User: A phenylalanine in a glycine-rich loop marks this site on adenosylcobinamide kinase from Eubacteriales. I want to understand how a 76-residue helical minibinder fits around it.

Target sequence: MILVTGGAFQGKKEYVIRQFGISTQEMTDGAECSWDELRQCRCLVHFHLFIKRMMEGGEDPSDLCEILMEENPDLIIVTNEVGYGIVPIERFEREYREKCGRICCEIAKEAEEVHRVICGIGQVIKRA

Starting binder: GLSPEEEVRALVERKYSIMEKQYENGEDAEDEIDEIMKEFFKIGENEEKRKALIEFMKTEEFQNKYERVERVIDGG

Predicted complex (target, then binder):
């Protein structure tokens, strides 16, 4: 499992294309994908939005790391760092921020590699 | 023409200016930032410009001017 993180608009998708040879057609969008697509894809972009969709639909995302490690352990996960900007006043947005951060921390612990992208420049912060 | 250092500085300024504008106004500037990110990757393909970008990101100017924006945007 590989995690690629960075703030909004840092060039994470293009970094993944160049670094791992992933085509845009091989990228599955977490904002729109099904569970079946998630289980089978090589690369998931917008992982933070998949988490948000689960919570909006009343699903608990807490076990996502465990599920993915079992069902798609070679997945390349691309996510924004949730916590961007002003801390939300609304309860849902605060819960979303907390859960998303916790899940991404769990993934970082299980991942073989963690890359952080700033201004198109990738830094490997963990490598097995 | 612009030196590699001047080109990199100008591009960083453009990117963060648009990011702040989107952040303050709630405007969708995704297409503008996507176009700017293509330019950053072209910089990365040029060894001299890539080095200039990496060195600029280490400067006090970058840290004082743009680090605050990154921390707010990337927070947590």

Expert: That phenylalanine is the target's F9. The site also includes a helix bearing E14, Y15 and R18, a loop from E81 to I86, and a largely nonpolar stretch from I118 to I121. All structures here are computed, and so is every verdict on whether a swap helps, hurts or preserves binding; nothing is measured. Each variant is compared with the baseline, the best design up to that point.

User: What does E70->Q in the binder's fourth helix do?

Expert: Predicted binding is stronger, and this variant becomes the baseline. The glutamate has no lasting contact with the target, whereas glutamine lies against target G7 and Y84 and hydrogen bonds to the backbone of A8. A neutral amide, able to both donate and accept hydrogen bonds, probably suits this loop better than a charge. Binder I54, F62 and Y66 also gain contacts, while Q22 and D74 lose their hold on target F9 and G7.

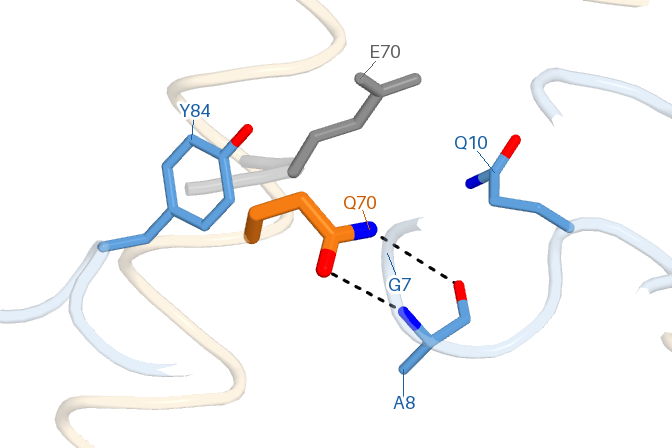
E70->Q near target G7, A8, Q10 and Y84, with the old side chain gray, the new one orange and target residues blue. Each close-up shows one of several predicted models, with close polar atoms joined by dashes; a bond that most other predictions lack is treated as absent in the text.

User: What about F40->Y + F62->L + Y66->F?

Expert: It underperforms badly in silico and is dropped. No reliable bound arrangement emerges, so there are no new contacts to inspect. In the baseline, binder F40 and F62 cover target C119, with F62 also on I118, and Y66 hydrogen bonds to target E81 and the G7 backbone. Adding a hydroxyl at 40, shrinking 62 or removing the hydroxyl at 66 could each be responsible.

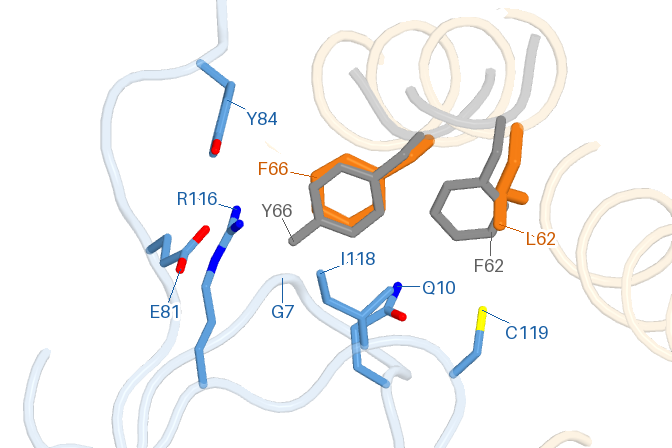
Y66->F and F62->L with target G7, Q10, E81, Y84, I118 and C119.

User: And D74->N, further along the fourth helix?

Expert: Predicted binding is essentially unchanged, so the baseline keeps D74. The aspartate hydrogen bonds to the backbone of target G83 and Y84, while asparagine only grazes E81, V82 and Y84. Binder R71 also loses contact with Y84. The contacts don't explain why these losses cost so little.

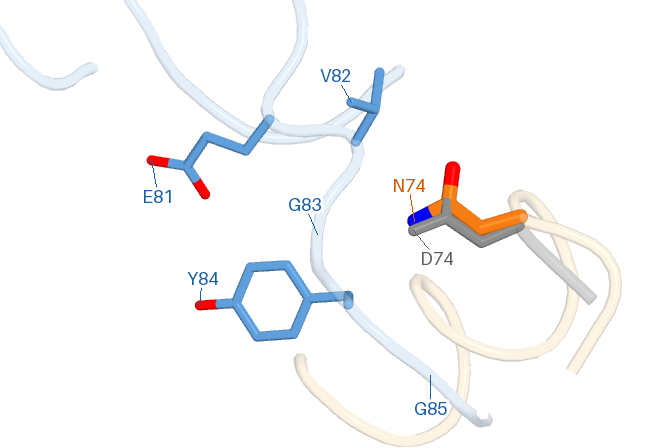
D74->N beside the target loop from E81 to G85.

User: How does Q22->N + E47->P + D74->Q fare?

Expert: The combination is expected to enhance affinity, and all three swaps carry forward. Binder positions 22 and 47 have no steady hold on the target before or after. Q74 keeps the backbone hydrogen bonds to target G83 and Y84, adds one to the E81 backbone, and rests against V82 and Y84. Its extra length may let the amide reach where asparagine cannot, though the swap is never isolated. Elsewhere, binder R50 meets target I121, and binder Y16 loses a hydrogen bond to target Q10.

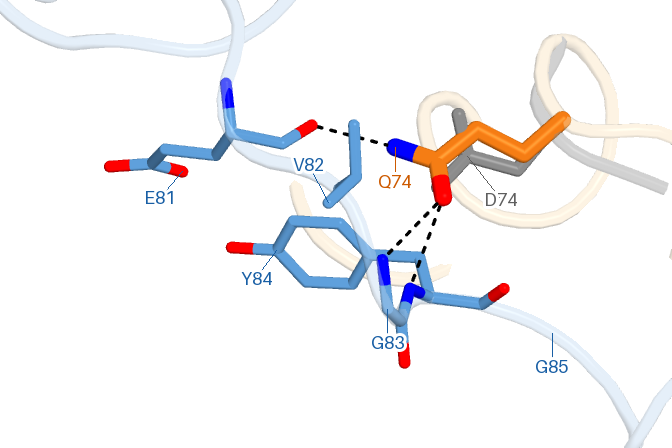
D74->Q with target E81, V82, G83, Y84 and G85.

User: What happens with F40->Y + E45->Q + E67->M?

Expert: Predicted binding is far weaker, and the baseline stands. The binder again finds no dependable placement. Q45 cannot form the salt bridge that E45 makes with target R18, while binder E67 only brushes target Y84 to begin with. Both variants containing F40->Y fare this way, suggesting that a hydroxyl fits poorly near target C119, but each includes other swaps.

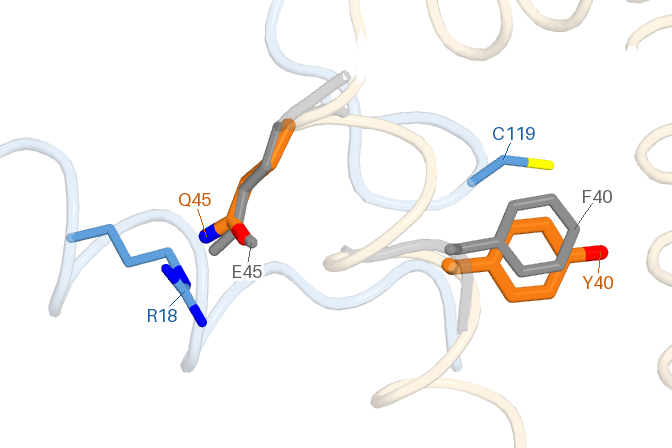
F40->Y and E45->Q with target R18 and C119.

User: Suppose we take K15->M + Y16->S + Y66->N.

Expert: That is expected to reduce affinity, so it is set aside. Binder K15 hydrogen bonds to target Q10 and the F9 backbone; methionine lacks the donor and merely skims F9. S16 gives up a marginal contact. N66 only brushes target Q10 and Y84, losing the tyrosine's hydrogen bonds and its contact with I118. The losses at 15 and 66 are both plausible causes.

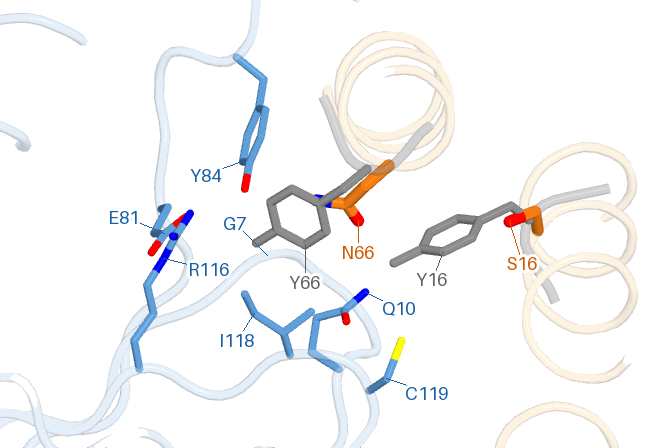
Y66->N and Y16->S with target G7, Q10, E81, Y84 and I118.

User: What does F41->N do in the second helix?

Expert: It underperforms in silico, and F41 stays. The phenyl ring spreads across target G11, E14, Y15, R18 and G120. Asparagine replaces all that with a hydrogen bond to R18, and the salt bridge from binder E45 disappears. Glycines have no side chain, so they probably leave room here that a broad ring fills and a small amide cannot.

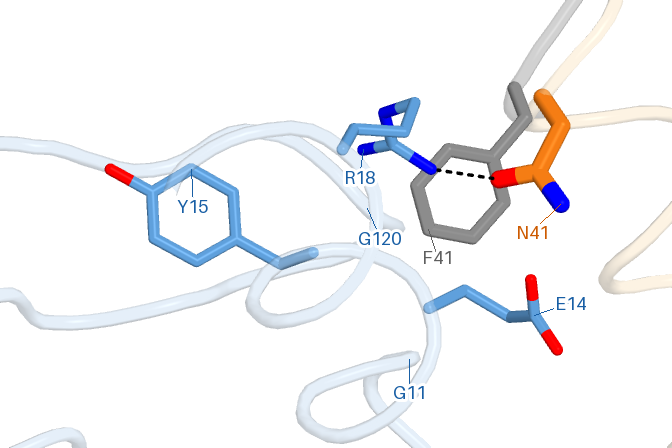
F41->N among target G11, E14, Y15, R18 and G120.

User: And F41->L?

Expert: Predicted binding is weaker, so the phenylalanine remains. Leucine reaches only target E14, and the bridge between binder E45 and target R18 is again lost, although binder Y16 regains its hydrogen bond to target Q10. Being hydrophobic is apparently not enough at this position.

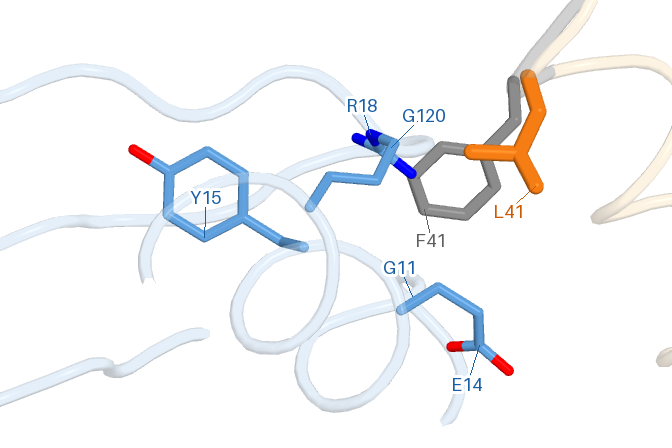
F41->L among target G11, E14, Y15, R18 and G120.

User: How about V12->T + D34->E + M57->I?

Expert: This variant outperforms the baseline in silico and replaces it. Binder positions 12 and 34 stay clear of the target, and I57, in the third helix, touches the same target residues as methionine, I118 and I121. Binder K15 newly lies against target F9. A stiffer, branched side chain may sit well on the isoleucines, but the contacts change too little to credit any one swap.

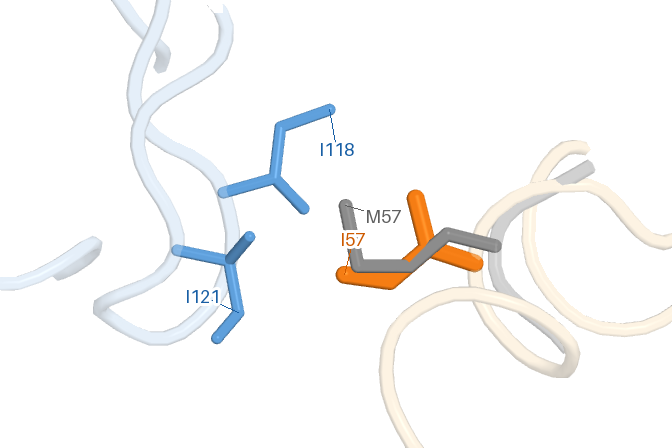
M57->I with target I118 and I121.

User: What comes of F41->M?

Expert: It is expected to reduce affinity sharply and is not kept. Methionine touches target E14 and R18 but misses G11, Y15 and G120. Like asparagine and leucine, it covers only part of the ring's footprint, which suggests that a wide, flat shape matters. The contacts don't account for the size of the drop.

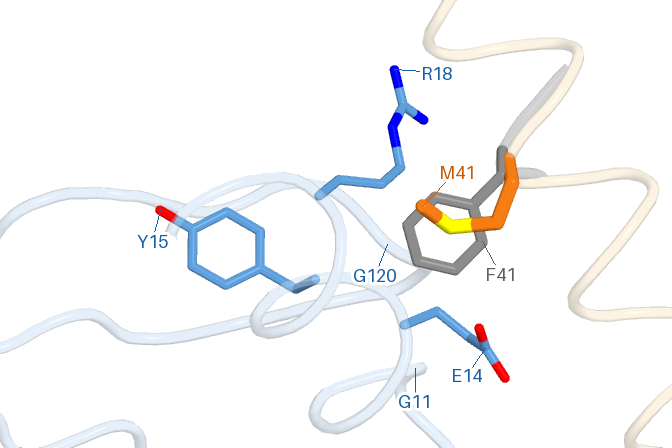
F41->M among target G11, E14, Y15, R18 and G120.

User: What if three tyrosines go in, I33->Y + Q70->Y + R71->Y?

Expert: Predicted binding is much weaker, leaving the baseline as it is. Y33 still touches target F9, Y70 hydrogen bonds to the backbone of target A8 and F9, and Y71 leaves target Y84 and G85 to bond with E81 and R116. But the binder shifts: its M19 comes off target F9, and its Y66 loses target G7 and Q10. The added bulk may displace it from a better fit, despite the new hydrogen bonds.

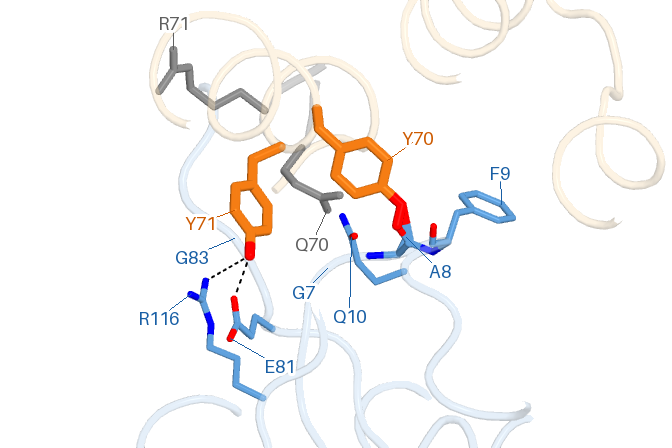
Q70->Y and R71->Y with target G7, A8, F9, E81 and R116.

User: And M19->A + Y66->D + Q70->E?

Expert: These swaps underperform in silico and are discarded. A19 still touches target F9, and E70 keeps the glutamine's contacts. D66 hydrogen bonds to target Q10 but gives up G7, E81 and I118, and binder K15 no longer lies against F9. Losing the ring at 66 may hurt, as may placing acidic groups near target E81; the effects cannot be separated.

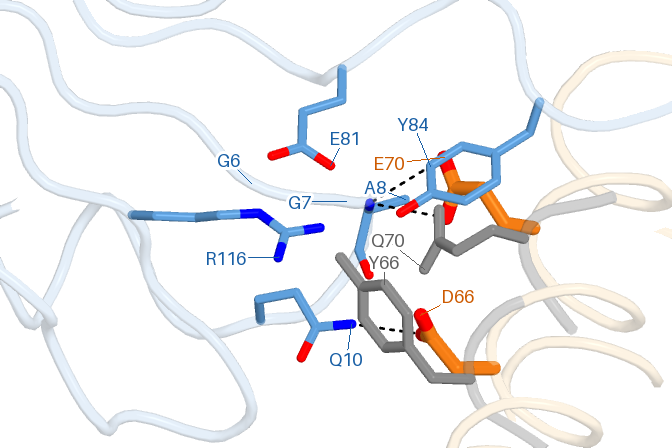
Q70->E and Y66->D with target G7, A8, Q10, E81 and Y84.

User: What is the effect of I57->F?

Expert: Affinity is expected to fall, so I57 is retained. Phenylalanine keeps target I118 and I121 and adds C119, but binder L53 loses its own contact with C119. The ring may crowd a patch that methionine or isoleucine shares more comfortably with neighboring side chains.

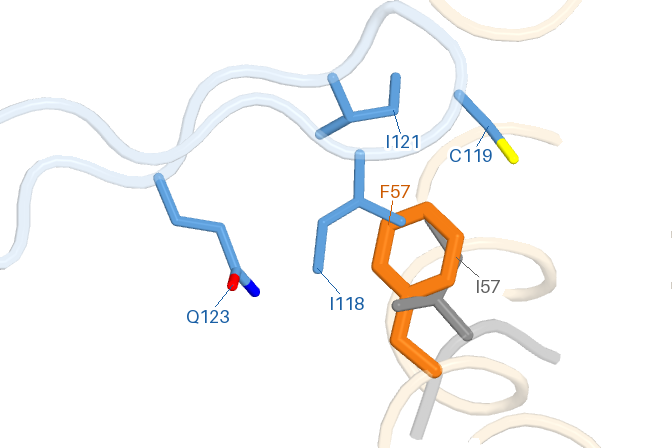
I57->F with target I118, C119, I121 and Q123.

User: How does M37->T do?

Expert: Predicted binding weakens, and the baseline keeps M37. From the second helix, methionine spans target Q10 and C119, whereas threonine makes only glancing contact with F9 and G11. Binder K15 also stops resting on F9. Threonine is probably too short to bridge the two parts of the site.

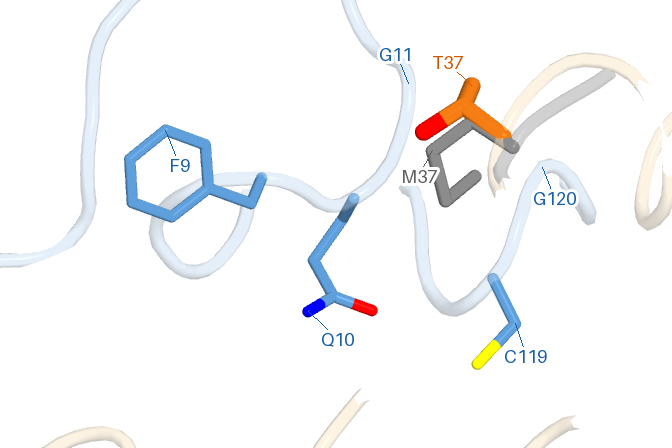
M37->T with target F9, Q10, G11, C119 and G120.

User: What about M37->R + F41->S + I54->M?

Expert: It underperforms by a wide margin in silico, and none of it carries forward. R37 forms a salt bridge with target E14 but abandons Q10 and C119. S41 makes no stable contact, while M54 still touches target I121. Binder I33 comes off target F9, and binder E45 loses target R18. The new charge pair seems unable to offset losing M37 and F41, each of which is costly to replace alone.

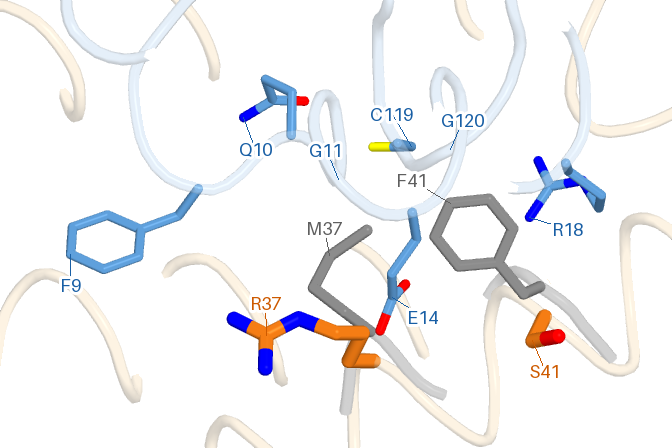
M37->R and F41->S with target Q10, G11, E14, R18, C119 and G120.

User: Does E5->Q matter?

Expert: Predicted binding holds about level, and the baseline keeps E5. This position, early in the binder's first helix, engages the target with neither side chain, which probably explains why its charge makes little difference.

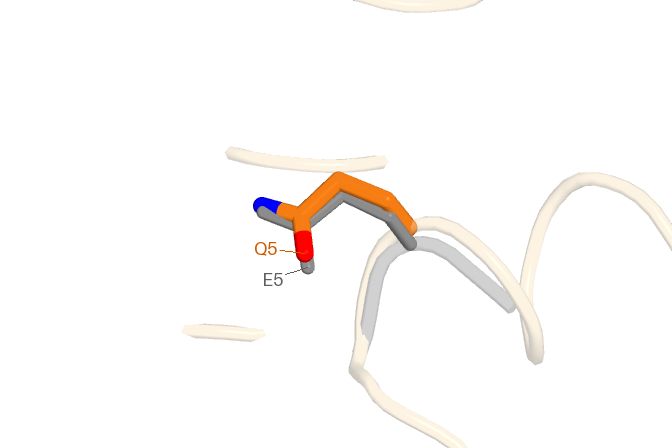
E5->Q, with no target residue near enough to be drawn.

User: And Y16->H, in the same helix?

Expert: Predicted binding is stronger, making this the new baseline. The tyrosine only grazes target C119, and histidine has no consistent contact. Binder Y66 even loses its hydrogen bond to target E81, and binder I73 its contact with target A8. The contacts do not explain this gain.

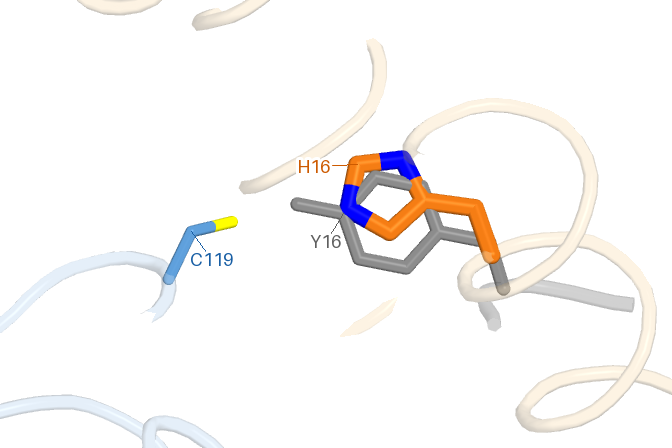
Y16->H near target C119.

User: What does F40->L + E45->K + F62->Y give?

Expert: It is expected to reduce affinity and is not adopted. L40 still touches target C119, but Y62 keeps only I118, and binder M37 and L53 both lose C119. K45 puts a positive charge beside target R18, replacing a salt bridge with likely repulsion. Either the clash of charges or the thinner cover on C119 could contribute.

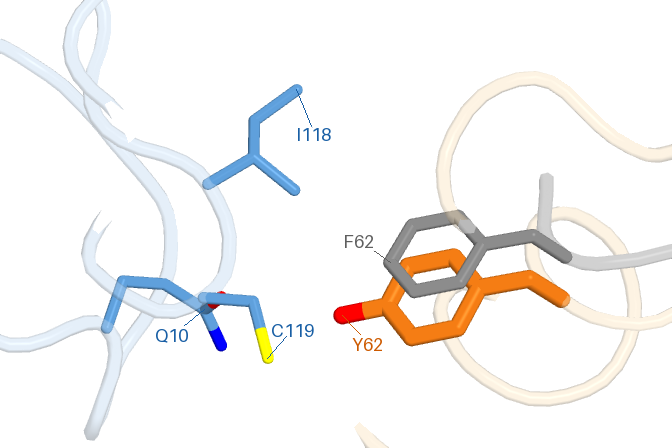
F62->Y with target Q10, I118 and C119.

User: Which design comes out best overall, and what does this target want?

Expert: The best carries V12->T + Y16->H + Q22->N + D34->E + E47->P + M57->I + E70->Q + D74->Q. It far outperforms the start in silico, with a confidently modelled interface.

Final binder: GLSPEEEVRALTERKHSIMEKNYENGEDAEDEIEEIMKEFFKIGENPEKRKALIEFIKTEEFQNKYERVQRVIQGG

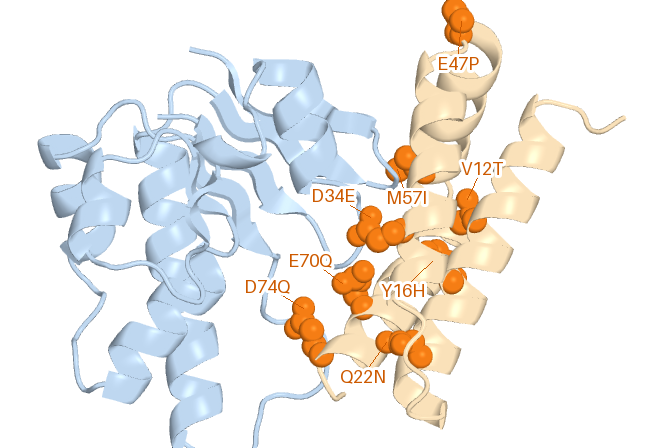
The final complex, with the target pale blue, the binder pale orange and side chains that differ from the start as orange spheres.

The predictions favor a broad aromatic ring at binder 41, against the target helix and neighboring glycines, and a long nonpolar side chain at 37, spanning target Q10 and C119. Binder F40, L53, I54, I57 and F62 cover the target's I118 to I121 stretch, while binder M19, I33 and I73 surround target F9.

Along the target's loops, the predictions favor side chains that hydrogen bond to backbone: glutamine at binder 70 and, on evidence from combined swaps, Q74, Y66 and K15. Similarly indirect evidence supports an acid at binder 45, facing target R18. Histidine is preferred to tyrosine at binder 16 for reasons that remain unclear.

The predictions disfavor nonaromatic replacements at binder 41, a short side chain at 37 and a bulky ring at 57. More tentatively, they warn against tyrosine at 40, extra bulk at 70 and 71, small polar residues at 66 and a positive charge at 45.